Design review of a minibinder against phosphohistidine phosphatase

Target, phosphohistidine phosphatase: MRRLILMRHAKAGWPAGIATDFDRPLDDKGRQDAHTIGRWLDAEDYRPDLVLCSASRRTSETLELLEIPSAVKRIFTDRLYLADTERLMAAIQGAEGSTALILAHNPGVAEMAHLLPRVGATAHLAAGTPPGATMVMSFEVDDWRGVHWHSGDVQAYMTPRMLAQ

Starting binder: MNELELLVTVKEENEDAGELIDYLVRRSVKKVLEREGKPEEEEKSIVLVGKVEEGKYKAIIRTKADVSELIKVTREKMVYPFEVI

A model of the two together, with the target as the first chain:
């Protein structure tokens, strides 16, 4: 059994002085939402033993505000910056441990959220994959290399809007 | 390395525009390199997208992908109008 927590970074801004998309920070709402999502992950016992995070500012800031325990291994990589589904699958299949958090960007994350679950298990995603959206999936595999398209069982799907209700 | 610069116009500004432009340019580079039998060159390609003013984004691309094919593929994939500059 392997568990994936797949997350889109929280809401980002484009304040004056920011030259590129890579360097965009979270806005005030995004910072609040990231903290709220982190508390939800902790309360549900969705605890990663590995984090793979895009090296962009908005994904790094999201991760910091999730307050994942400092002992958890974190890999920051440019390969996850605006990664498409092929790169995201390669990252999943190259993961280690029992529970991996992957923190990345749309549209790749949104596409994975539709392509990884078992066929017919995506009805709850009809509202899209907004900033901060987090999906928890399990895979009945002996190692991460066995993860393939449409093989995931969705355990949870959460957005900042859902948590605010 | 070939160089290409695009000026992309977003009529109705939104928070996802820069991210989407950046993603679609990267997808275009990947597709051209794959067609050319050079998939390993994707990691060596440079794509930088910046907001130059409200509703205007500049994409700077440095890549081994053929520029003519890259413009063609980008026309097919990009959801916003753009000019080569």
């Amino acid at each position: 059994m392997r568990r994936l927590i797949l997350m889109r970074h929280a809401k980002a801004g484009w304040p004056a002085g920011i030259a590129t998309d890579f360097d965009r920070p979270l806005d005030d709402k995004g910072r609040q939402d990231a903290h709220t999502i982190g508390r939800w992950l902790d309360a549900e016992d969705y605890r990663p033993d590995l984090v793979l995070c895009s090296a962009s500012r908005r994904t790094s800031e999201t991760l910091e505000l999730l307050e994942i325990p400092s002992a958890v291994k974190r890999i920051f990589t440019d390969r996850l910056y605006l990664a498409d589904t092929e790169r995201l699958m390669a990252a999943i299949q190259g993961a280690e441990g029992s529970t991996a958090l992957i923190l990345a960007h749309n549209p790749g994350v949104a596409e994975m959220a539709h392509l990884l679950p078992r066929v017919g298990a995506t009805a709850h995603l009809a509202a899209g994959t907004p900033p901060g959206a987090t999906m928890v999936m399990s895979f009945e595999v002996d190692d991460w290399r066995g993860v393939h398209w449409h093989s995931g069982d969705v355990q949870a799907y959460m957005t900042p809007r859902m948590l605010a209700q | 390395m070939n160089e290409l610069e695009l000026l992309v116009t977003v009529k109705e500004e939104n928070e996802d525009a820069g991210e989407l432009i950046d993603y679609l340019v990267r997808r275009s580079v990947k597709k051209v390199l794959e067609r050319e039998g050079k998939p390993e060159e994707e990691e060596k390609s440079i794509v930088l997208v910046g907001k130059v003013e409200e509703g205007k984004y500049k994409a700077i691309i440095r890549t081994k992908a053929d520029v003519s094919e890259l413009i063609k593929v980008t026309r097919e994939k990009m959801v916003y109008p753009f000019e080569v500059i």

All structures here were modelled, and every effect on binding is a prediction drawn from them, not a measurement.

1. The first replacement was G50R, in the binder's second strand, where the glycine only grazed target W14, A19 and T20. After G50R, the predicted affinity was far lower, and the starting design remained the current lead. The variant could not be placed reliably on the target. A long, charged side chain probably fitted poorly where the strand ran so close to the target's loop.

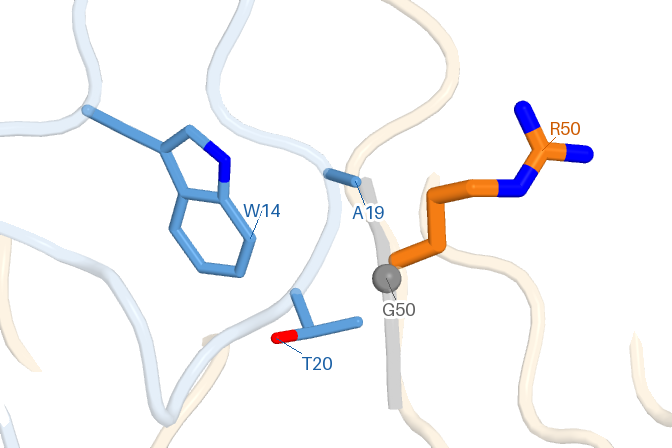
G50R near target W14, A19 and T20, with the old side chain in gray, the new one in orange and target residues in blue. These views use one predicted model apiece and draw its polar contacts as dashes; some don't hold up in repeat predictions, and the text doesn't count them.

2. E15A, D16G and E19K were combined. Binder loop residues E15 and D16 had formed salt bridges with target K11 and R8, respectively. E19, in the first helix, had paired with target R8, R24 and R58 and hydrogen-bonded to H9 and D21. Once these replacements were made, the binder was expected to grip far more loosely than the current lead. No dependable complex emerged. Removing acids and adding a lysine opposite a basic patch was the likely cause, though no single replacement was isolated.

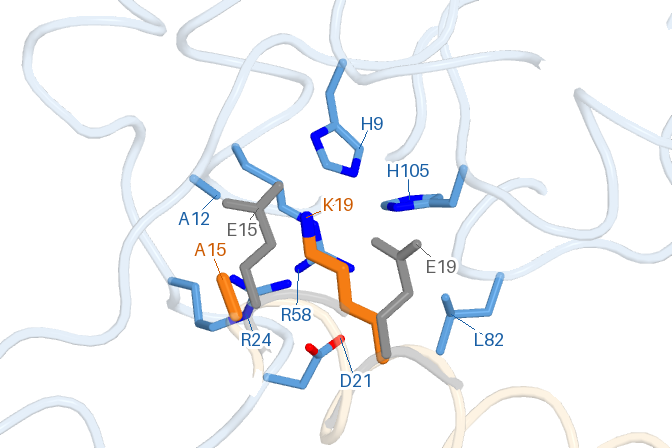
E19K and E15A, laid onto the earlier design's pose, near target H9, D21, R24, R58 and H105.

3. K30N replaced a first-helix lysine that had formed salt bridges with target D84 and E86. The predicted annotation was affinity-neutral, and the current lead stayed. N30 merely brushed target R87. Elsewhere, binder E15 gained a backbone hydrogen bond with target R24, binder D22 settled against target Y81, and binder E19 lost its bridge to R24. The lysine's bridges apparently added little, or these shifts made up for them.

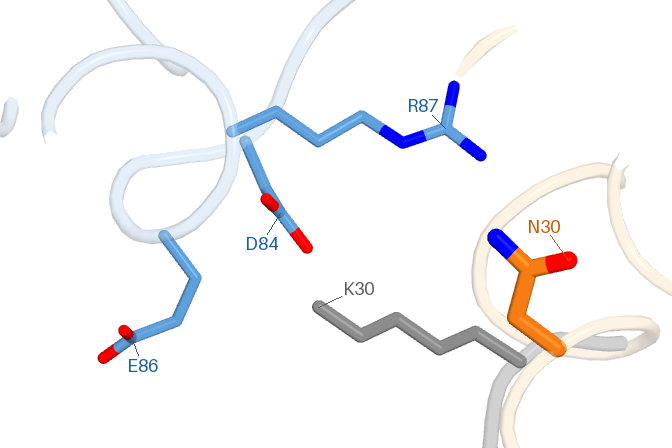
K30N beside target D84, E86 and R87.

4. This variant joined G18Q, E43L and K51R. In the binder, first-helix G18 had lightly touched target W14 and D21, second-helix E43 had paired with target R79, and second-strand K51 had rested on target W14. After these replacements, the computed affinity was far lower. The binding position became uncertain. Crowding at position 18 or the loss of the acid at 43 could have been responsible, while K51R at least preserved length and charge.

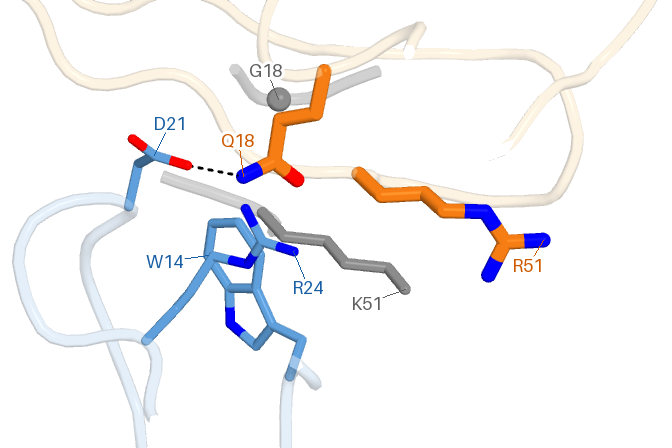
G18Q and K51R near target W14, D21 and R24.

5. E19M changed only the binder glutamate that had reached target R8, R24, R58 and H9. Once it was made, the modelled grip was far looser than the current lead's. No credible pose was found. Methionine has similar reach but cannot form salt bridges, which suggested that this basic pocket needed the carboxylate itself.

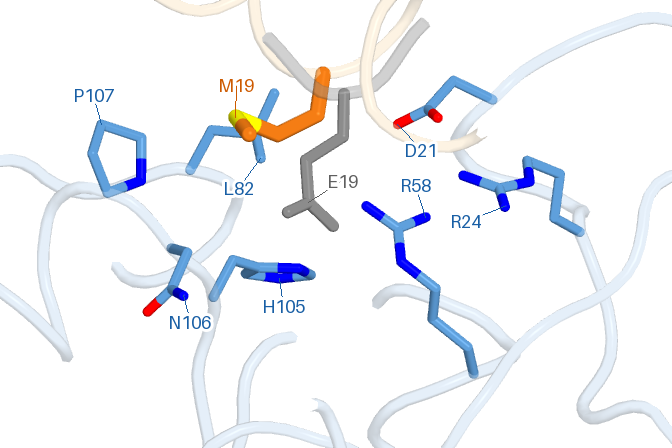
E19M among target R24, R58, H105, N106 and P107.

6. G18W, E43F and G50W put aromatic rings into the binder. Both glycines had skimmed target W14 and its surroundings, and E43 had bridged to target R79. The predicted annotation was strongly affinity-reducing. The model gave no trustworthy arrangement of the two chains. Tryptophans may have overfilled spaces that suited glycine, but their effect could not be separated from the loss of the acid.

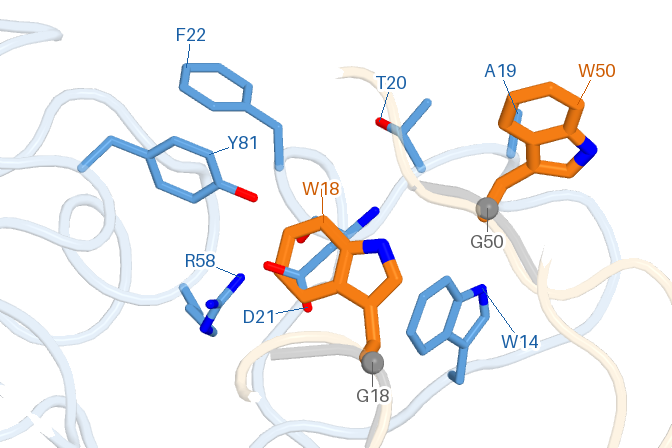
G18W and G50W, laid onto the earlier design's pose, near target W14, A19, T20 and D21.

7. R26W replaced a first-helix arginine that had lain across target Y81 and L82. After R26W, the predicted affinity was far lower. The variant had no reliable pose. Although those target residues offered a hydrophobic surface, a broad, rigid ring perhaps could not substitute for a flexible chain with a polar tip.

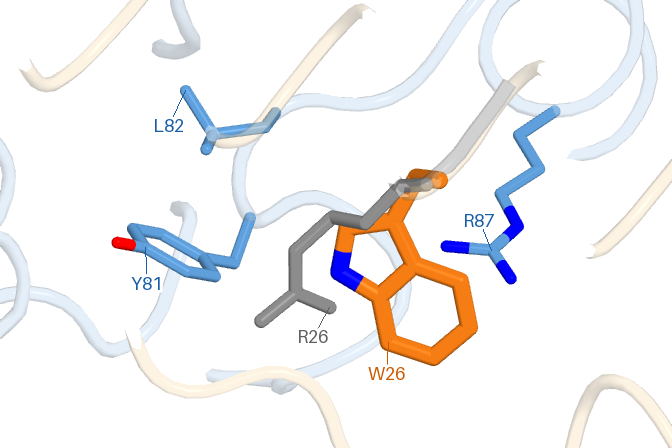
R26W beside target Y81, L82 and R87.

8. D22E lengthened a first-helix acid that had hydrogen-bonded to target Y81, leaned on L82 and sat near the like-charged D21. Once it was made, the binder was predicted to grip more tightly, and this variant became the current lead. E22 kept those interactions and also lay against Y81. The extra methylene probably improved packing, even though the unfavorable charge pairing remained.

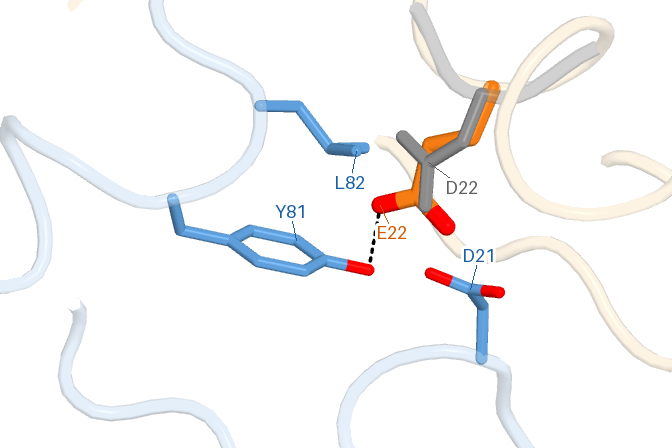
D22E beside target D21, Y81 and L82.

9. G18K, E22I and E42Y came together. Binder G18 had been just within reach of target W14 and D21, E22 had engaged target Y81 and L82, and second-helix E42 had paired with target R87. The computed annotation was strongly affinity-reducing. No convincing complex formed. Added bulk and positive charge at 18, branching at 22 and the removal of the acid at 42 were all possible causes.

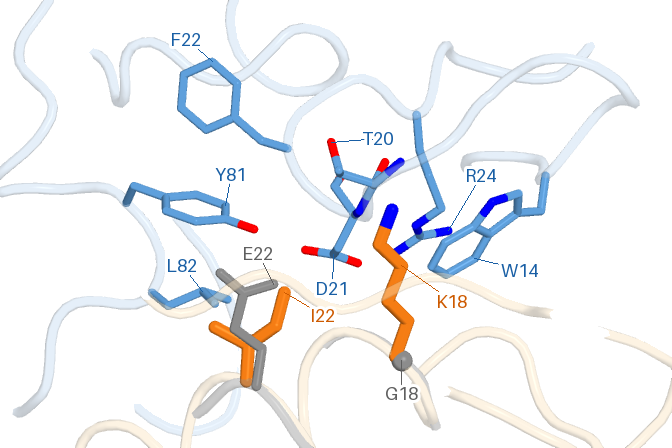
E22I and G18K, laid onto the earlier design's pose, near target W14, D21, R24, Y81 and L82.

10. The next variant carried D16W, L20T and Y23H. Binder D16 had bridged to target R8. On the first helix, L20 had brushed target P107, and Y23 had covered L82, D84 and P107. After these replacements, the modelled affinity was far lower. The binder's placement was unresolved. Losing an acid while making the helix face more polar plausibly weakened both charge pairing and packing, in unknown proportions.

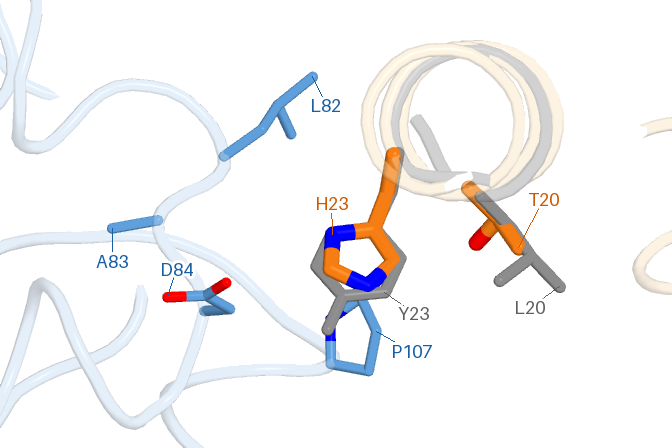
Y23H and L20T, laid onto the earlier design's pose, near target L82, A83, D84 and P107.

11. R26M returned to the binder arginine, which in the current lead rested against target Y81. Once it was made, the expected grip was far looser. No dependable pose resulted. Since a flexible hydrophobic chain fared as badly as tryptophan, the arginine's charged, hydrogen-bonding tip seemed to matter, although its contacts at this stage did not show why.

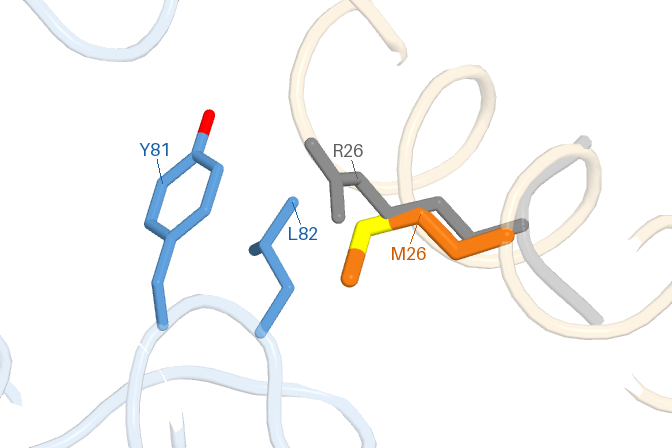
R26M beside target Y81 and L82.

12. E22P, L48A and K51R were combined. Binder E22 had hydrogen-bonded to target Y81 and touched L82 while lying near the acidic D21. In the second strand, L48 had grazed target T20 and K51 had rested on W14. The predicted annotation was affinity-enhancing, and all three replacements entered the current lead. P22 nestled against target D21 and L82, while A48 and R51 kept their predecessors' contacts. Binder R26 traded packing against target Y81 for a hydrogen bond to its backbone. Binder L20 closed on target P107, and binder E19 met target N106 but lost its bridge to R24. Relief of the repulsion with D21 may have helped, but the credit belonged to the set. K51R was evidently tolerable here, despite variant 4.

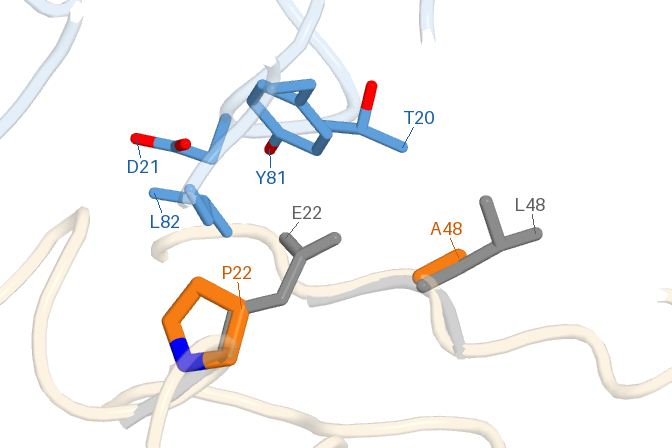
E22P and L48A near target T20, D21, Y81 and L82.

13. R27Q replaced a first-helix arginine that had formed a salt bridge with target D84. After R27Q, the predicted affinity was higher, and the variant became the current lead. Q27 hydrogen-bonded to the same aspartate. A shorter, neutral donor may have suited a helix face that already carried R26 and K30, though the contacts alone did not explain the gain.

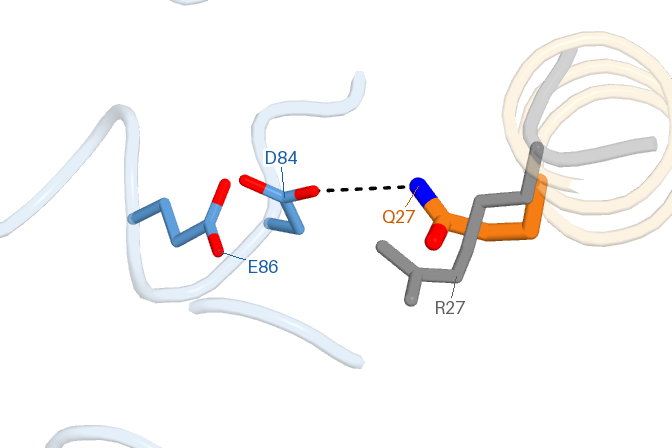
R27Q beside target D84 and E86.

14. E15Y changed a binder loop residue that now lay against target K11 and P131. Once it was made, the binder was expected to grip about as tightly as the current lead, which was retained. Y15 made no persistent contact, and binder D16 switched its salt bridge from target R8 to R24. Position 15 therefore seemed to contribute little.

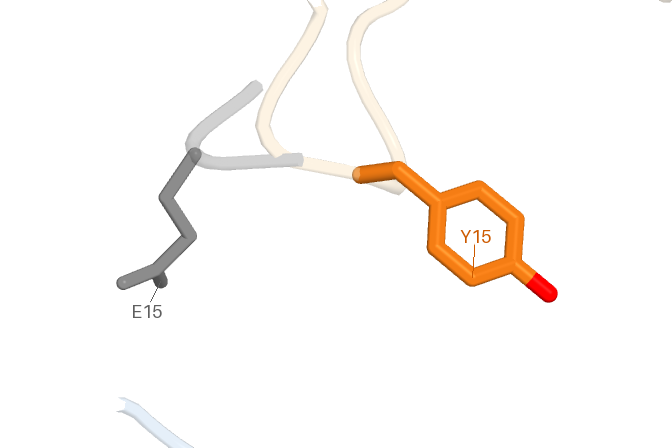
E15Y, with the earlier binder laid onto the new pose and no target residue close enough to be drawn.

15. D16T replaced the binder loop aspartate that had paired with target R8. The predicted annotation was affinity-reducing, so the replacement was dropped. T16 found no lasting partner. A neutral side chain could not sustain the salt bridge, which pointed to a useful role for this acid beside the target's arginines.

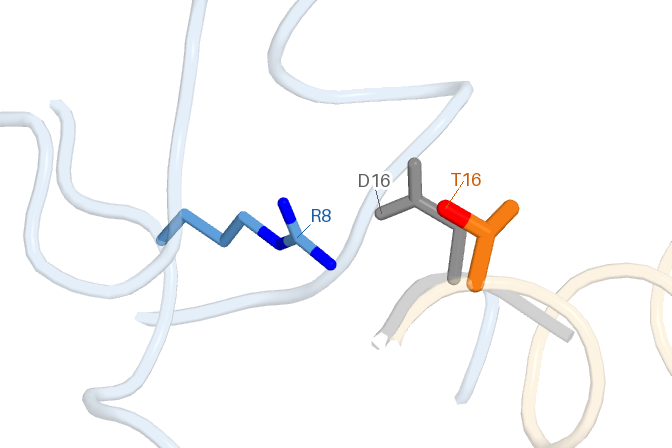
D16T near target R8.

16. G18A added a methyl group where the binder's glycine had skimmed target W14, D21 and R24. After G18A, the computed affinity was about the same, and the current lead stayed. A18 sat against W14, but binder E19 lost its packing with target N106, and binder E34 approached the like-charged target E86. There was apparently room for a methyl, with any benefit perhaps offset by these shifts.

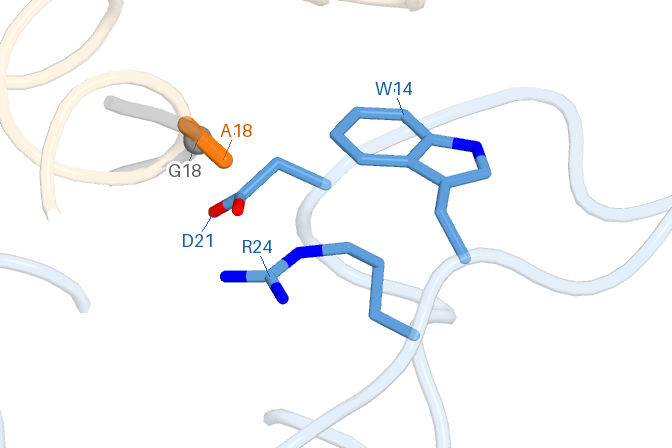
G18A beside target W14, D21 and R24.

17. Q27K, E43Q and G50Y were made together. Binder Q27 had hydrogen-bonded to target D84, E43 had bridged to target R79, and G50 had lightly touched target W14, A19 and T20. With these replacements, the modelled grip was far looser than the current lead's. K27 held no stable contact, Q43 made only a hydrogen bond to R79, and Y50 pressed against A19 and T20. Binder R26 also lost its bond to the backbone of target Y81. The new packing apparently did not repay the weakened polar interactions, and bulk at 50 may itself have hurt, as in variant 1.

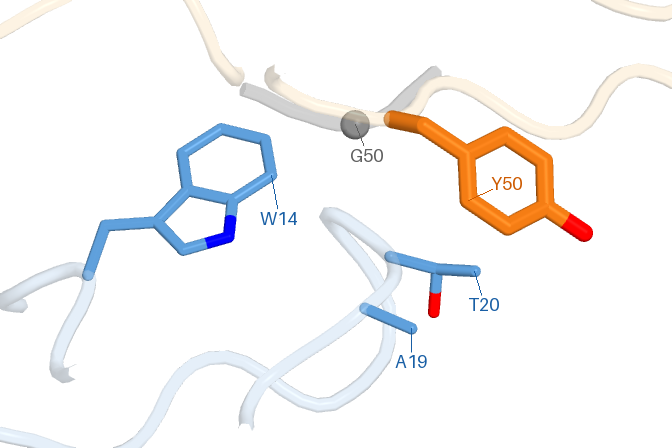
G50Y beside target W14, A19 and T20.

18. This variant combined D16F, R26Q and Y57M. Binder D16 had paired with target R8. R26 had bonded to the backbone of target Y81 and touched L82, near the like-charged R87, while third-strand Y57 had rested on target W14. The predicted annotation was strongly affinity-reducing, and the current lead stood. F16 had no consistent partner, Q26 retained only the L82 contact, and M57 still met W14. Binder L20 drew away from target P107, and binder E34 neared the acidic target E86. The losses at 16 and 26 were likely contributors, given the earlier single replacements there.

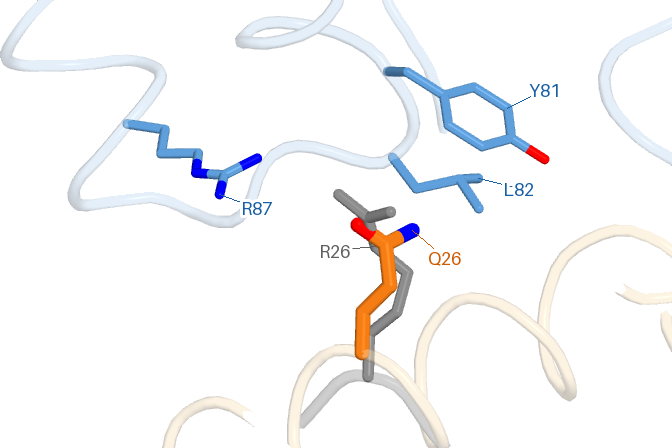
R26Q beside target Y81, L82 and R87.

The best design overall was variant 13, which differed from the start by D22P, R27Q, L48A and K51R. Its interface was modelled with confidence, and it was predicted to bind far better than the starting binder.

Final binder: MNELELLVTVKEENEDAGELIPYLVRQSVKKVLEREGKPEEEEKSIVAVGRVEEGKYKAIIRTKADVSELIKVTREKMVYPFEVI

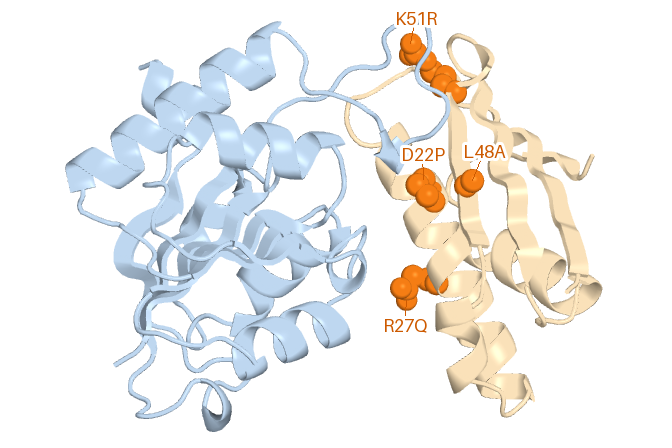
The final complex, with the target in pale blue, the binder in pale orange and the side chains that differ from the start as orange spheres.

The predictions favored acids facing the target's basic pocket, above all binder E19, which engaged target R8, R58, H9 and N106, supported by binder D16 at R8. They also favored arginine at binder position 26, against target Y81 and L82. On the same helix, the preferred residues were glutamine at 27 for target D84 and proline at 22, which was tested only in combination. Binder positions 15 and 30 each tolerated a replacement.

The best model also retained binder L20 and Y23 against target P107, binder R51 and Y57 on target W14, and a backbone hydrogen bond from binder V49 to target D21. Binder E42 and E43 paired with target R87 and R79. None of these was tested alone, so their individual importance remained uncertain.

The predictions argued against removing the acid at binder position 16 or 19, putting hydrophobic residues at 26, or placing a large side chain at 50. At 18, glycine or alanine was the safer choice, since larger residues appeared only in combinations with far weaker predicted binding.